# Changing a minibinder at the helical face of a TusA family sulfurtransferase

The binder covers a surface formed by two helices and their neighbouring loops on its target, a TusA family sulfurtransferase from Betaproteobacteria. One helix, preceded by a proline, presents isoleucines flanked by charged residues, while the other is largely polar. The binder is an 86-residue miniprotein that meets this surface with its strands and loops.

Target sequence: MTINFDTVLDVRHEDSPIPTIRTKEVLDALPNGQVLKVITNKESSVRNIRTLVANNPFTLLHELKNAEDFLFFIQK

Starting binder: MKDFTLNFLFLADLLDDDGNPILLFDANSPEYKGRVYGFVQLKKNGKKKFFIFIKGKEKRITKKDFLELAKELGPPYEDEIRKRLQ

Backbone model:
């Protein structure tokens, strides 16, 4: 399965809530309609990113698990 | 009522990596000349740790500084933050 994205943010090595803050920062700066791929490996960040998307005018296109990684595809 | 208005763009309920609540907001800061993120970690032992995130860096701050930053949100969000810290 191939999922298109315009940019990628890898936050697998950062403690909560930094992954969520960085995700919001990138999305805020992203041109409308572009897609951000976010990579995390922490369950806290998965929950937090879901909250971020729900509370902002962003669209969650896909949420996947690949081995120990969690992937989010979020459109501005 | 008093719901979950914390689901706004400015205020969010999050979790730290150990499952402790984090209250996070973003605001414009005259002191730091831009948008910053304030957050507080609410430990299970009742301790609270206050932080600011700006320009890629996390810094520990005092409760006083945290509440000064929260003033940028104004009512009703500032009031909710203060209530959560009681």
């Amino acid at each position: 399965m191939t999922i298109n994205f315009d940019t990628v943010l890898d936050v697998r090595h950062e403690d909560s809530p930094i992954p969520t803050i960085r995700t919001k920062e990138v999305l805020d700066a992203l041109p409308n309609g572009q897609v951000l791929k976010v990579i995390t490996n922490k369950e806290s960040s998965v929950r937090n990113i879901r909250t971020l998307v729900a509370n902002n005018p962003f669209t969650l296109l896909h949420e996947l698990k690949n081995a120990e990684d969690f992937l989010f595809f979020i459109q501005k | 009522m008093k719901d979950f208005t914390l689901n706004f763009l400015f205020l969010a309920d999050l979790l730290d990596d150990d499952g402790n609540p984090i209250l996070l907001f973003d605001a414009n800061s005259p002191e730091y000349k831009g948008r910053v993120y304030g957050f507080v970690q609410l430990k299970k032992n009742g301790k609270k740790k206050f932080f600011i995130f700006i320009k890629g860096k996390e810094k520990r701050i005092t409760k006083k500084d945290f509440l000064e930053l929260a003033k940028e949100l104004g009512p009703p969000y500032e009031d909710e933050i203060r209530k959560r810290l009681q």

All structures and effects on binding described here are computed rather than measured. Each candidate is built on, and compared with, the baseline, meaning the best design so far. Changes are always to the binder.

## Isoleucine in place of Asn7, alanine in place of Leu14

The Ile7/Ala14 variant shows greatly reduced predicted binding. Leu14, on the binder's first strand, lies against the target's Thr20, Asn48 and Thr51, spanning both helices. Alanine reaches only Asn48, and the backbone hydrogen bond from binder Asp13 to target Arg47 also disappears. Loop residue Asn7 has little contact to lose, so shortening the leucine is the likelier cause.

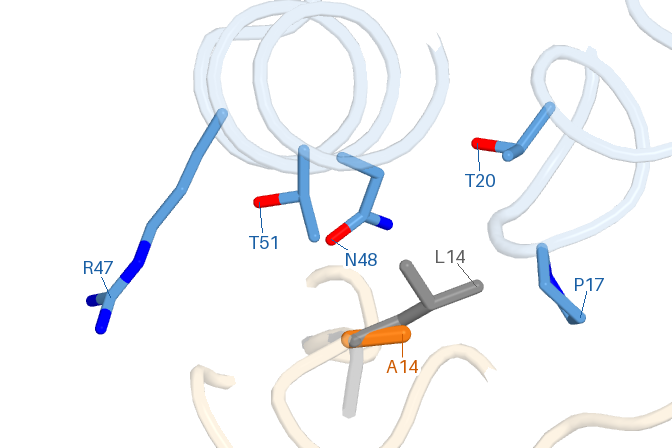
Alanine (orange) in place of Leu14 (gray), with target residues including Thr20, Asn48 and Thr51 in blue. These views use one predicted model apiece and draw its polar contacts as dashes; the discussion ignores those that don't recur across predictions.

## Tyrosine in place of Leu11, serine in place of Leu14, phenylalanine in place of Leu24

If these changes were made, binding would probably be severely compromised. Ser14 only grazes the target's Asn48, and Tyr11 stays at the margin. Phe24, on the second strand, adds contact with target Thr20. Lost packing at position 14 is again a plausible cause, although the other changes may contribute.

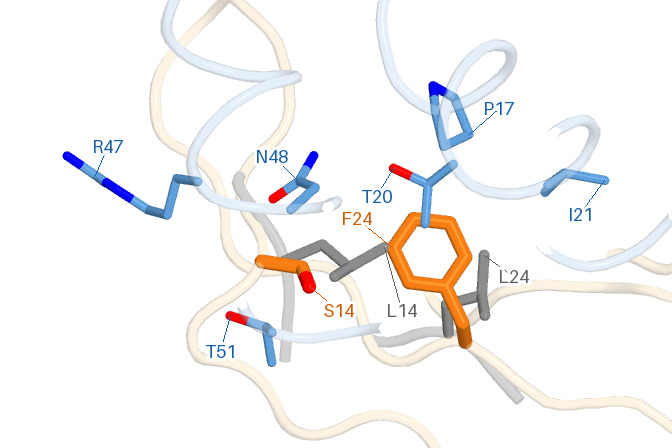
Phenylalanine in place of Leu24 and serine in place of Leu14, with target Pro17, Thr20, Ile21 and Asn48.

## Tyrosine in place of Leu9, aspartate in place of Gly56

The Tyr9/Asp56 pair leaves the predicted stability of the complex about the same. Both changes are in loops: position 9 gives up its contact with target Lys24, while Asp56 gains a salt bridge to target Arg22. The effects may cancel, or both may be small. Neither change is kept.

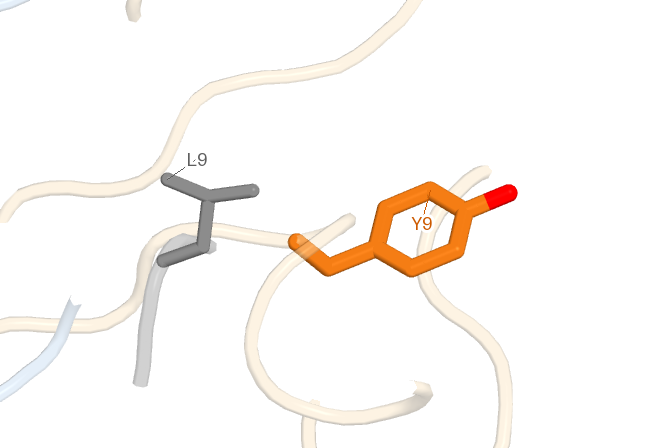
Tyrosine in place of Leu9, with the old binder laid onto the new pose.

## Isoleucine in place of Leu6, proline in place of Tyr37, arginine in place of Glu58

The Ile6/Pro37/Arg58 variant shows much weaker modelled binding and cannot be placed reliably on the target. In the baseline, Tyr37 rests on the target's Ile21 and Glu25, Glu58 touches its Ile18, and Leu6 has no steady partner. Proline removes both an aromatic ring and a backbone hydrogen bond donor from the third strand, so it may disturb the sheet as well as the interface.

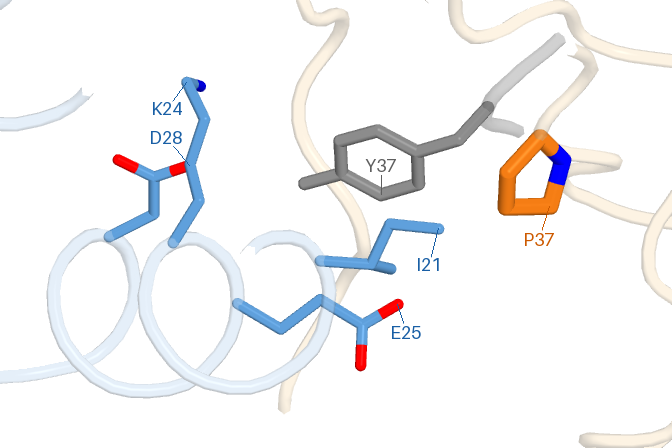
Proline in place of Tyr37, with target Ile21, Lys24, Glu25 and Asp28.

## Threonine in place of Asp17, tryptophan in place of Ile22, asparagine in place of Phe39

With Thr17, Trp22 and Asn39, binding is expected to be badly compromised. The position of this candidate on the target is uncertain, so only the old contacts offer guidance. Loop residue Asp17 forms a salt bridge with target Lys42 and hydrogen bonds with target Ser44 and the Ser16 backbone. Ile22 and Phe39 both cover target Pro17. Losing the charge or crowding that proline could explain the result.

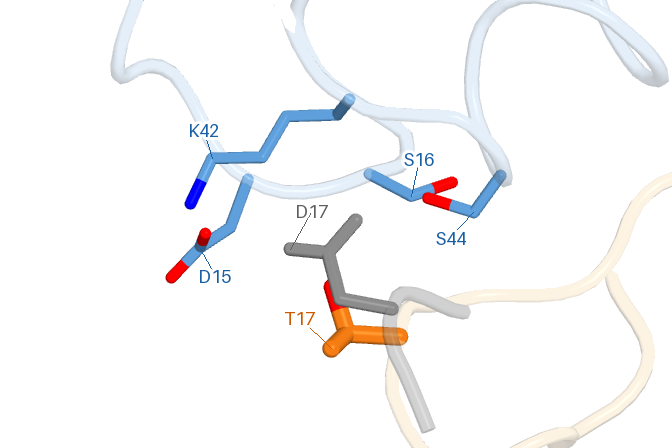
Threonine in place of Asp17, with target Asp15, Ser16, Lys42 and Ser44.

## Glutamate in place of Asp26, asparagine in place of Phe39

The predicted outcome of Glu26 with Asn39 is a complex of essentially unchanged stability. Glutamate preserves the salt bridge to target Lys24, while Asn39 keeps contact with target Pro17 but lets go of Ile21. Since Asn39 is tolerated here, suspicion for the previous loss shifts to Thr17 and Trp22. The baseline stays.

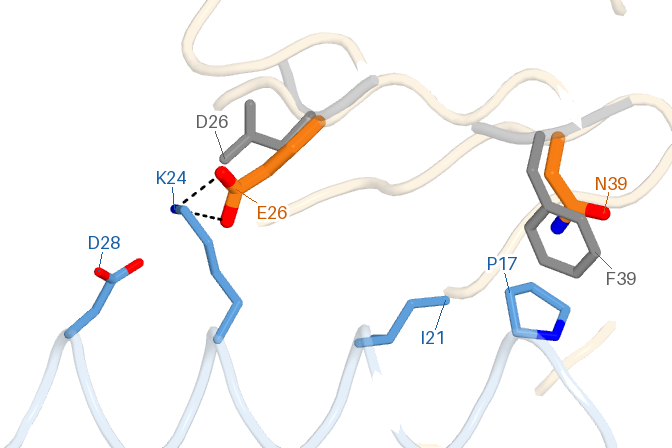
Glutamate in place of Asp26 and asparagine in place of Phe39, with target Pro17, Ile21, Lys24 and Asp28.

## Aspartate in place of Leu14, valine in place of Ile22

The Asp14/Val22 variant shows reduced computed binding. Asp14 hydrogen bonds to target Asn48 but no longer reaches Thr20 or Thr51, and binder Asp17 loses its hold on target Ser16. Val22 still meets target Pro17. A new polar bond seems a poor exchange for leucine's nonpolar bulk between the helices.

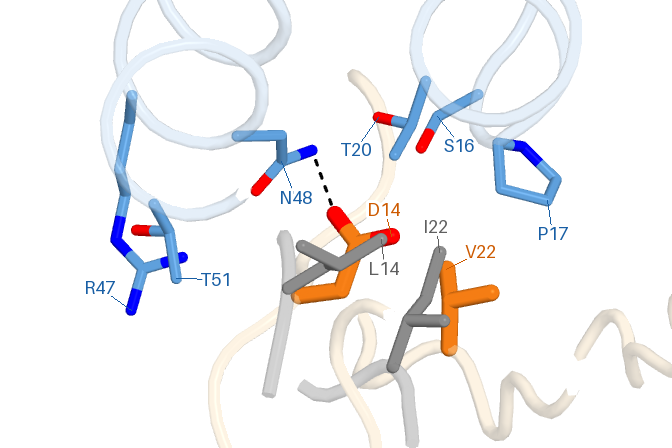
Aspartate in place of Leu14 and valine in place of Ile22, with target Pro17, Thr20, Asn48 and Thr51.

## Aspartate in place of Leu15, isoleucine in place of Leu24, serine in place of Asp26

If these changes were made, predicted binding would be largely untouched. The binder's Asp15 retains the backbone hydrogen bonds to target Ser16 and Asn48 and adds a salt bridge to Arg47, while Ile24 keeps leucine's contacts. However, Ser26 loses the salt bridge to target Lys24, and binder Asp13 loses its backbone bond. Gains and losses may balance, and the baseline stays.

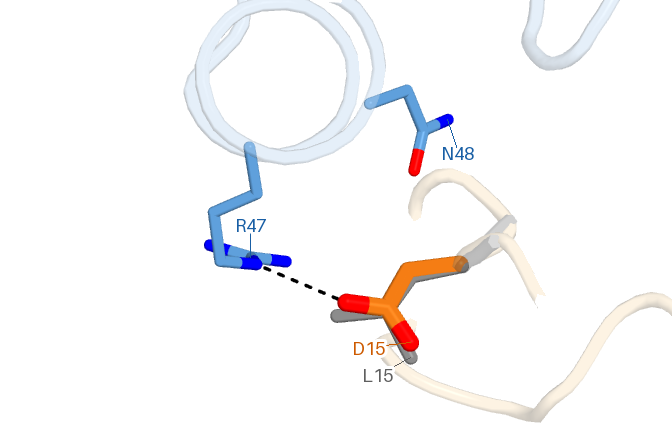
Aspartate in place of Leu15, with target Arg47 and Asn48.

## Arginine in place of Ala12, phenylalanine in place of Ile22, tyrosine in place of Phe53

Together, Arg12, Phe22 and Tyr53 strongly destabilize the modelled complex. The changed residues' own contacts do not explain this: Arg12 finds no lasting partner, Phe22 still touches target Pro17, and Tyr53 gains a hydrogen bond to target Glu25. Elsewhere, Leu14 parts from target Thr20 and Leu24 from target Pro17, suggesting that the added bulk shifts how the binder sits.

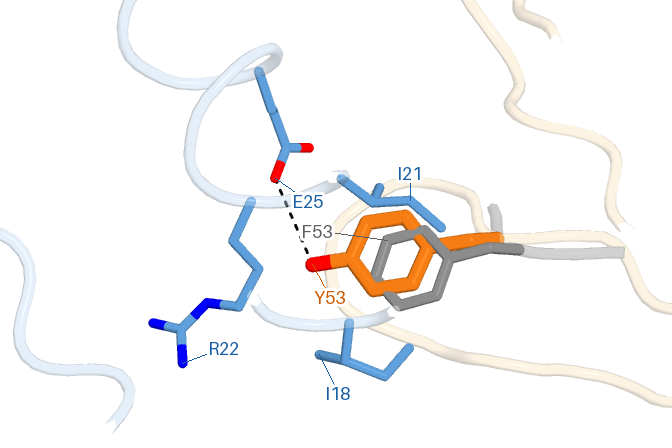
Tyrosine in place of Phe53, with target Ile18, Ile21, Arg22 and Glu25.

## Glutamine in place of Leu9, tyrosine in place of Leu15, arginine in place of Tyr37

The Gln9/Tyr15/Arg37 variant shows sharply reduced predicted binding, with no dependable arrangement of the two chains. Arginine puts a flexible, charged side chain where a ring covers target Ile21, tyrosine adds bulk beside target Arg47, and glutamine replaces a leucine touching target Lys24. Their effects cannot be separated.

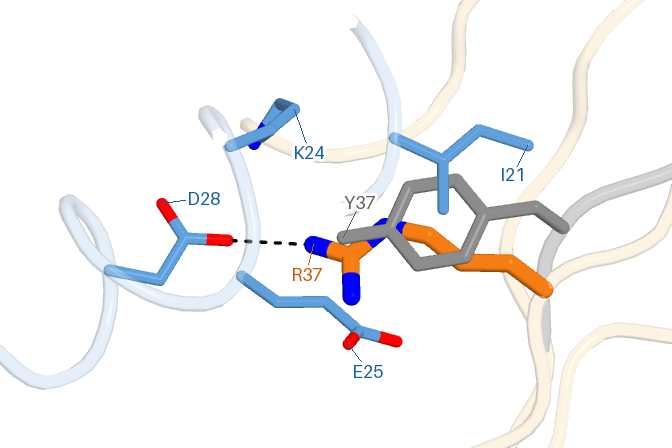
Arginine in place of Tyr37, with target Ile21, Lys24, Glu25 and Asp28.

## Histidine in place of Phe8, glutamate in place of Asp26, glutamine in place of Tyr37

With His8, Glu26 and Gln37, binding is expected to be compromised. Position 8 remains peripheral, and Glu26 keeps the salt bridge to target Lys24. Gln37 touches target Ile21 but loses Glu25, and binder Leu14 loses target Thr20. Because Glu26 is tolerated in an earlier candidate, removal of the ring at 37 is the likeliest explanation.

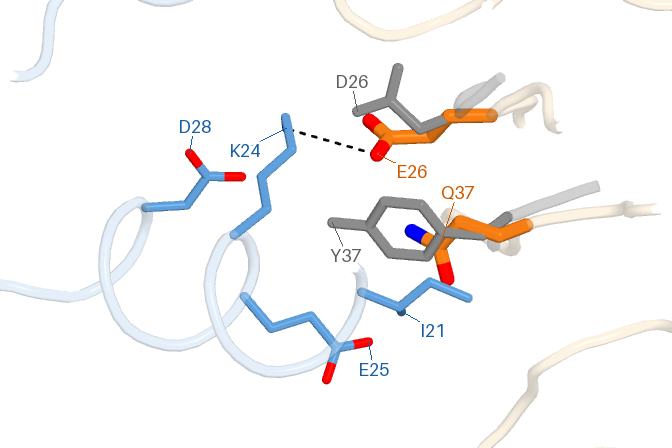
Glutamine in place of Tyr37 and glutamate in place of Asp26, with target Ile21, Lys24 and Glu25.

## Arginine in place of Leu15, histidine in place of Asp17, tryptophan in place of Phe39

The computed outcome of Arg15, His17 and Trp39 is a less stable complex. Arg15 keeps its backbone bonds but brings positive charge close to target Arg47. His17 merely brushes target Lys42 and Ser44, forfeiting aspartate's salt bridge and hydrogen bonds. Trp39 extends to target Ile18, but any benefit appears outweighed.

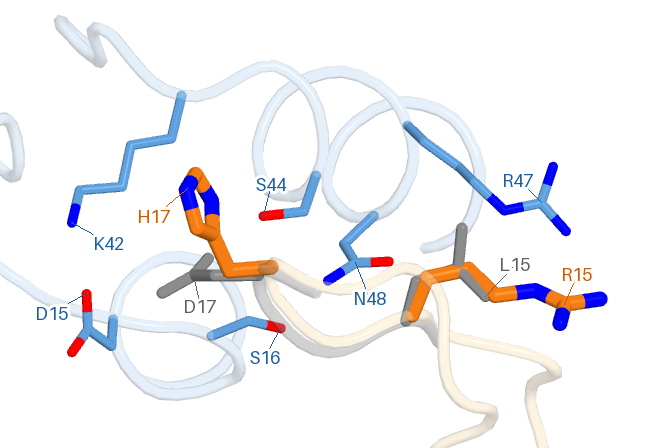
Arginine in place of Leu15 and histidine in place of Asp17, with target Lys42, Ser44 and Arg47.

## Valine in place of Leu15, phenylalanine in place of Tyr37

The Val15/Phe37 variant shows improved predicted binding and becomes the baseline. Valine, whose branched side chain suits strands, retains the backbone bonds and the contact with target Arg47 while adding one with Ser44. Phe37 covers target Ile21 and Glu25 as tyrosine does, so the hydroxyl appears dispensable. Binder Arg35 also gains a salt bridge to target Asp28, although it approaches the positive Lys24. Either change, or both, may account for the gain.

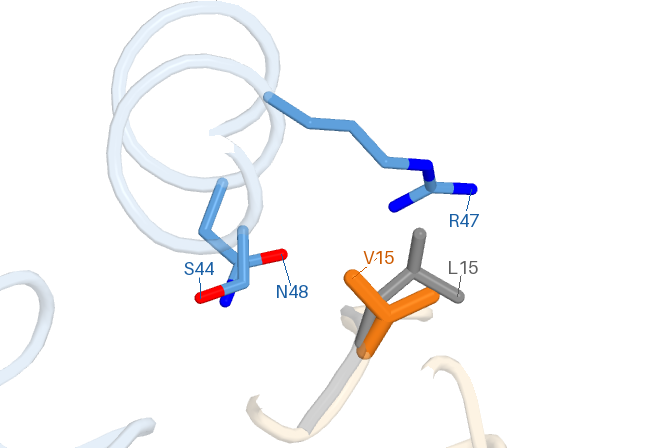
Valine in place of Leu15, with target Ser44, Arg47 and Asn48.

## Asparagine in place of Asp3, leucine in place of Ala12, glutamate in place of Asp26

If Asn3, Leu12 and Glu26 were introduced, binding would be expected to improve. Ala12 has no steady contact in the baseline, whereas leucine reaches the target's Leu52 and Asn55, extending the first strand's packing along that helix. This is the most plausible source of the gain, since Asn3 stays out of contact and Glu26 has the same partners as aspartate. All three changes join the baseline.

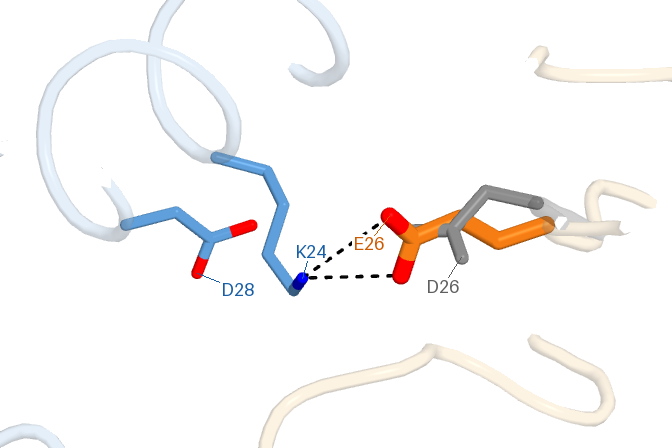
Glutamate in place of Asp26, with target Lys24 and Asp28.

## Threonine in place of Asp17, valine in place of Phe37

The Thr17/Val37 pair is predicted to destabilize the complex. Uncharged threonine makes only glancing contact with the target's Ser16, Lys42 and Ser44, where aspartate forms a polar network. Valine reaches target Ile21 but not Glu25. Both changes remove contacts, and both may share the cost.

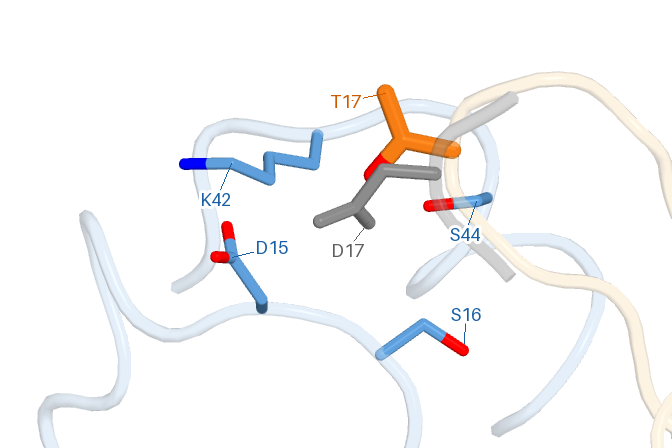
Threonine in place of Asp17, with target Asp15, Ser16, Lys42 and Ser44.

## Asparagine in place of Asp16, phenylalanine in place of Leu24

The Asn16/Phe24 variant shows far weaker predicted binding. The contacts give no clear reason: position 16 still skims target Ser16 and Ser44, and position 24 still lies on target Ile21. Both candidates containing Phe24 fare very poorly, hinting that the ring is too large, but the lost charge at 16 could also matter.

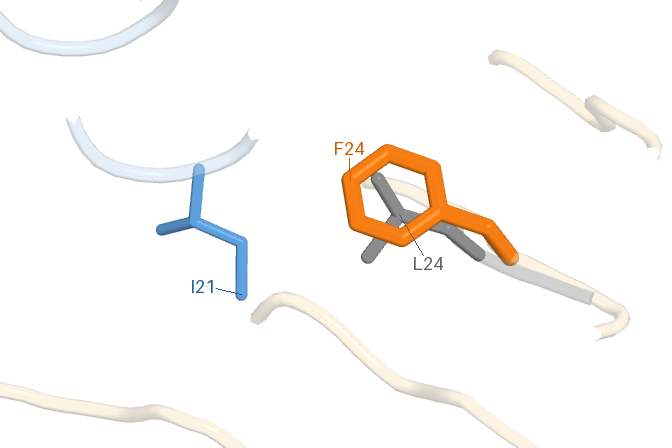
Phenylalanine in place of Leu24, with target Ile21.

## Serine in place of Thr5, tyrosine in place of Phe53, arginine in place of Lys59

With Ser5, Tyr53 and Arg59, modelled binding is about the same. Positions 5 and 59 make no sustained contact, and Tyr53, on the fourth strand, covers target Ile18 and Ile21 as phenylalanine does. Its tolerance here points to Arg12 or Phe22 as the source of the earlier loss involving Tyr53. The baseline stays.

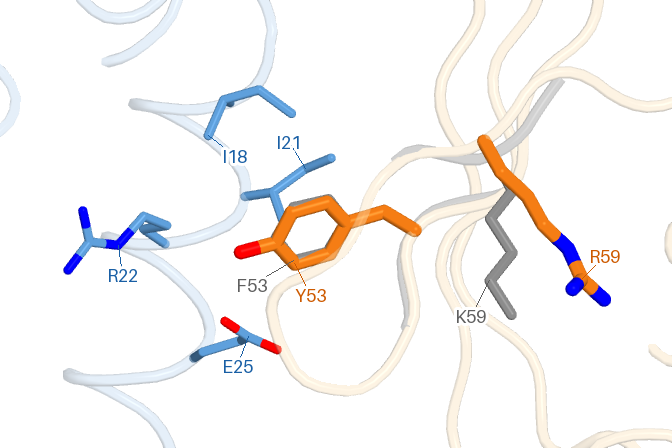
Tyrosine in place of Phe53 and arginine in place of Lys59, with target Ile18, Ile21, Arg22 and Glu25.

## Histidine in place of Leu12, aspartate in place of Phe37

The predicted outcome of His12 with Asp37 is a greatly destabilized complex. Histidine gives up the packing against target Leu52 and Asn55. Aspartate sets a negative charge against the target's nonpolar Ile21 and near its Glu25, which should repel it. Binder residues Leu14, Asp17 and Phe39 also lose packing, suggesting a wider loosening.

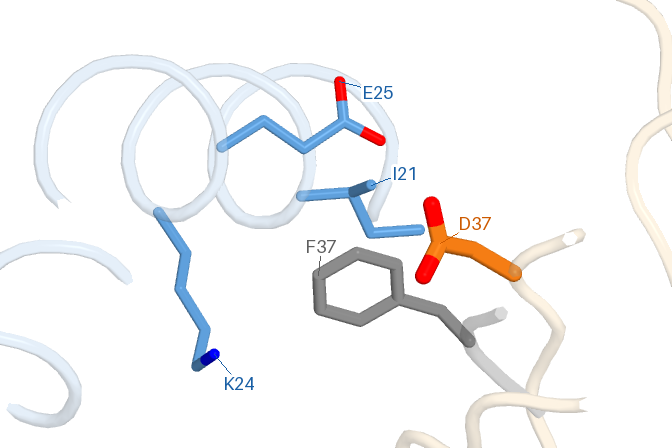
Aspartate in place of Phe37, with target Ile21, Lys24 and Glu25.

## The resulting design and what the target wants

The best design carries Asn3, Leu12, Val15, Glu26 and Phe37. Its predicted binding is far better than that of the starting binder, and its interface is modelled with confidence.

Final binder: MKNFTLNFLFLLDLVDDDGNPILLFEANSPEYKGRVFGFVQLKKNGKKKFFIFIKGKEKRITKKDFLELAKELGPPYEDEIRKRLQ

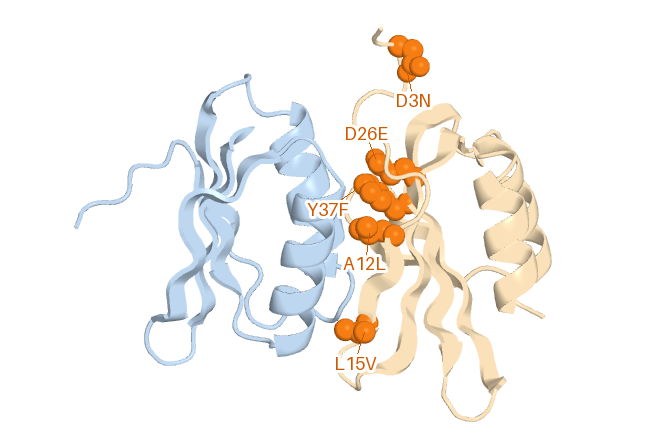
The final complex, with the target pale blue, the binder pale orange and side chains that differ from the start as orange spheres.

Because the changes come in groups, preferences at single positions are inferences. The predictions favor a first strand that makes backbone hydrogen bonds through positions 13 and 15 and packs with aliphatic side chains: Leu12 against target Leu52 and Asn55, Leu14 between the helices, and compact Val15 beside target Ser44 and Arg47. In the following loop they favor Asp17, whose charge and hydrogen bonding suit the target's Lys42, Ser44 and Ser16.

Over the target's Pro17, Ile18 and Ile21, the predictions favor a nonpolar cover, with an aromatic ring at 37 and medium aliphatic residues at 22 and 24. Phe39 and Phe53 complete it but tolerate some substitution. At the rim, Glu26 and Arg35 pair with target Lys24 and Asp28, although the salt bridge from 26 appears replaceable.

The changes to avoid, according to these predictions, are small or polar residues at 14, loss of aspartate at 17 and loss of the ring at 37. With less certainty, they also disfavor arginine or histidine at 12, large residues at 15, and aromatic residues at 22 or 24.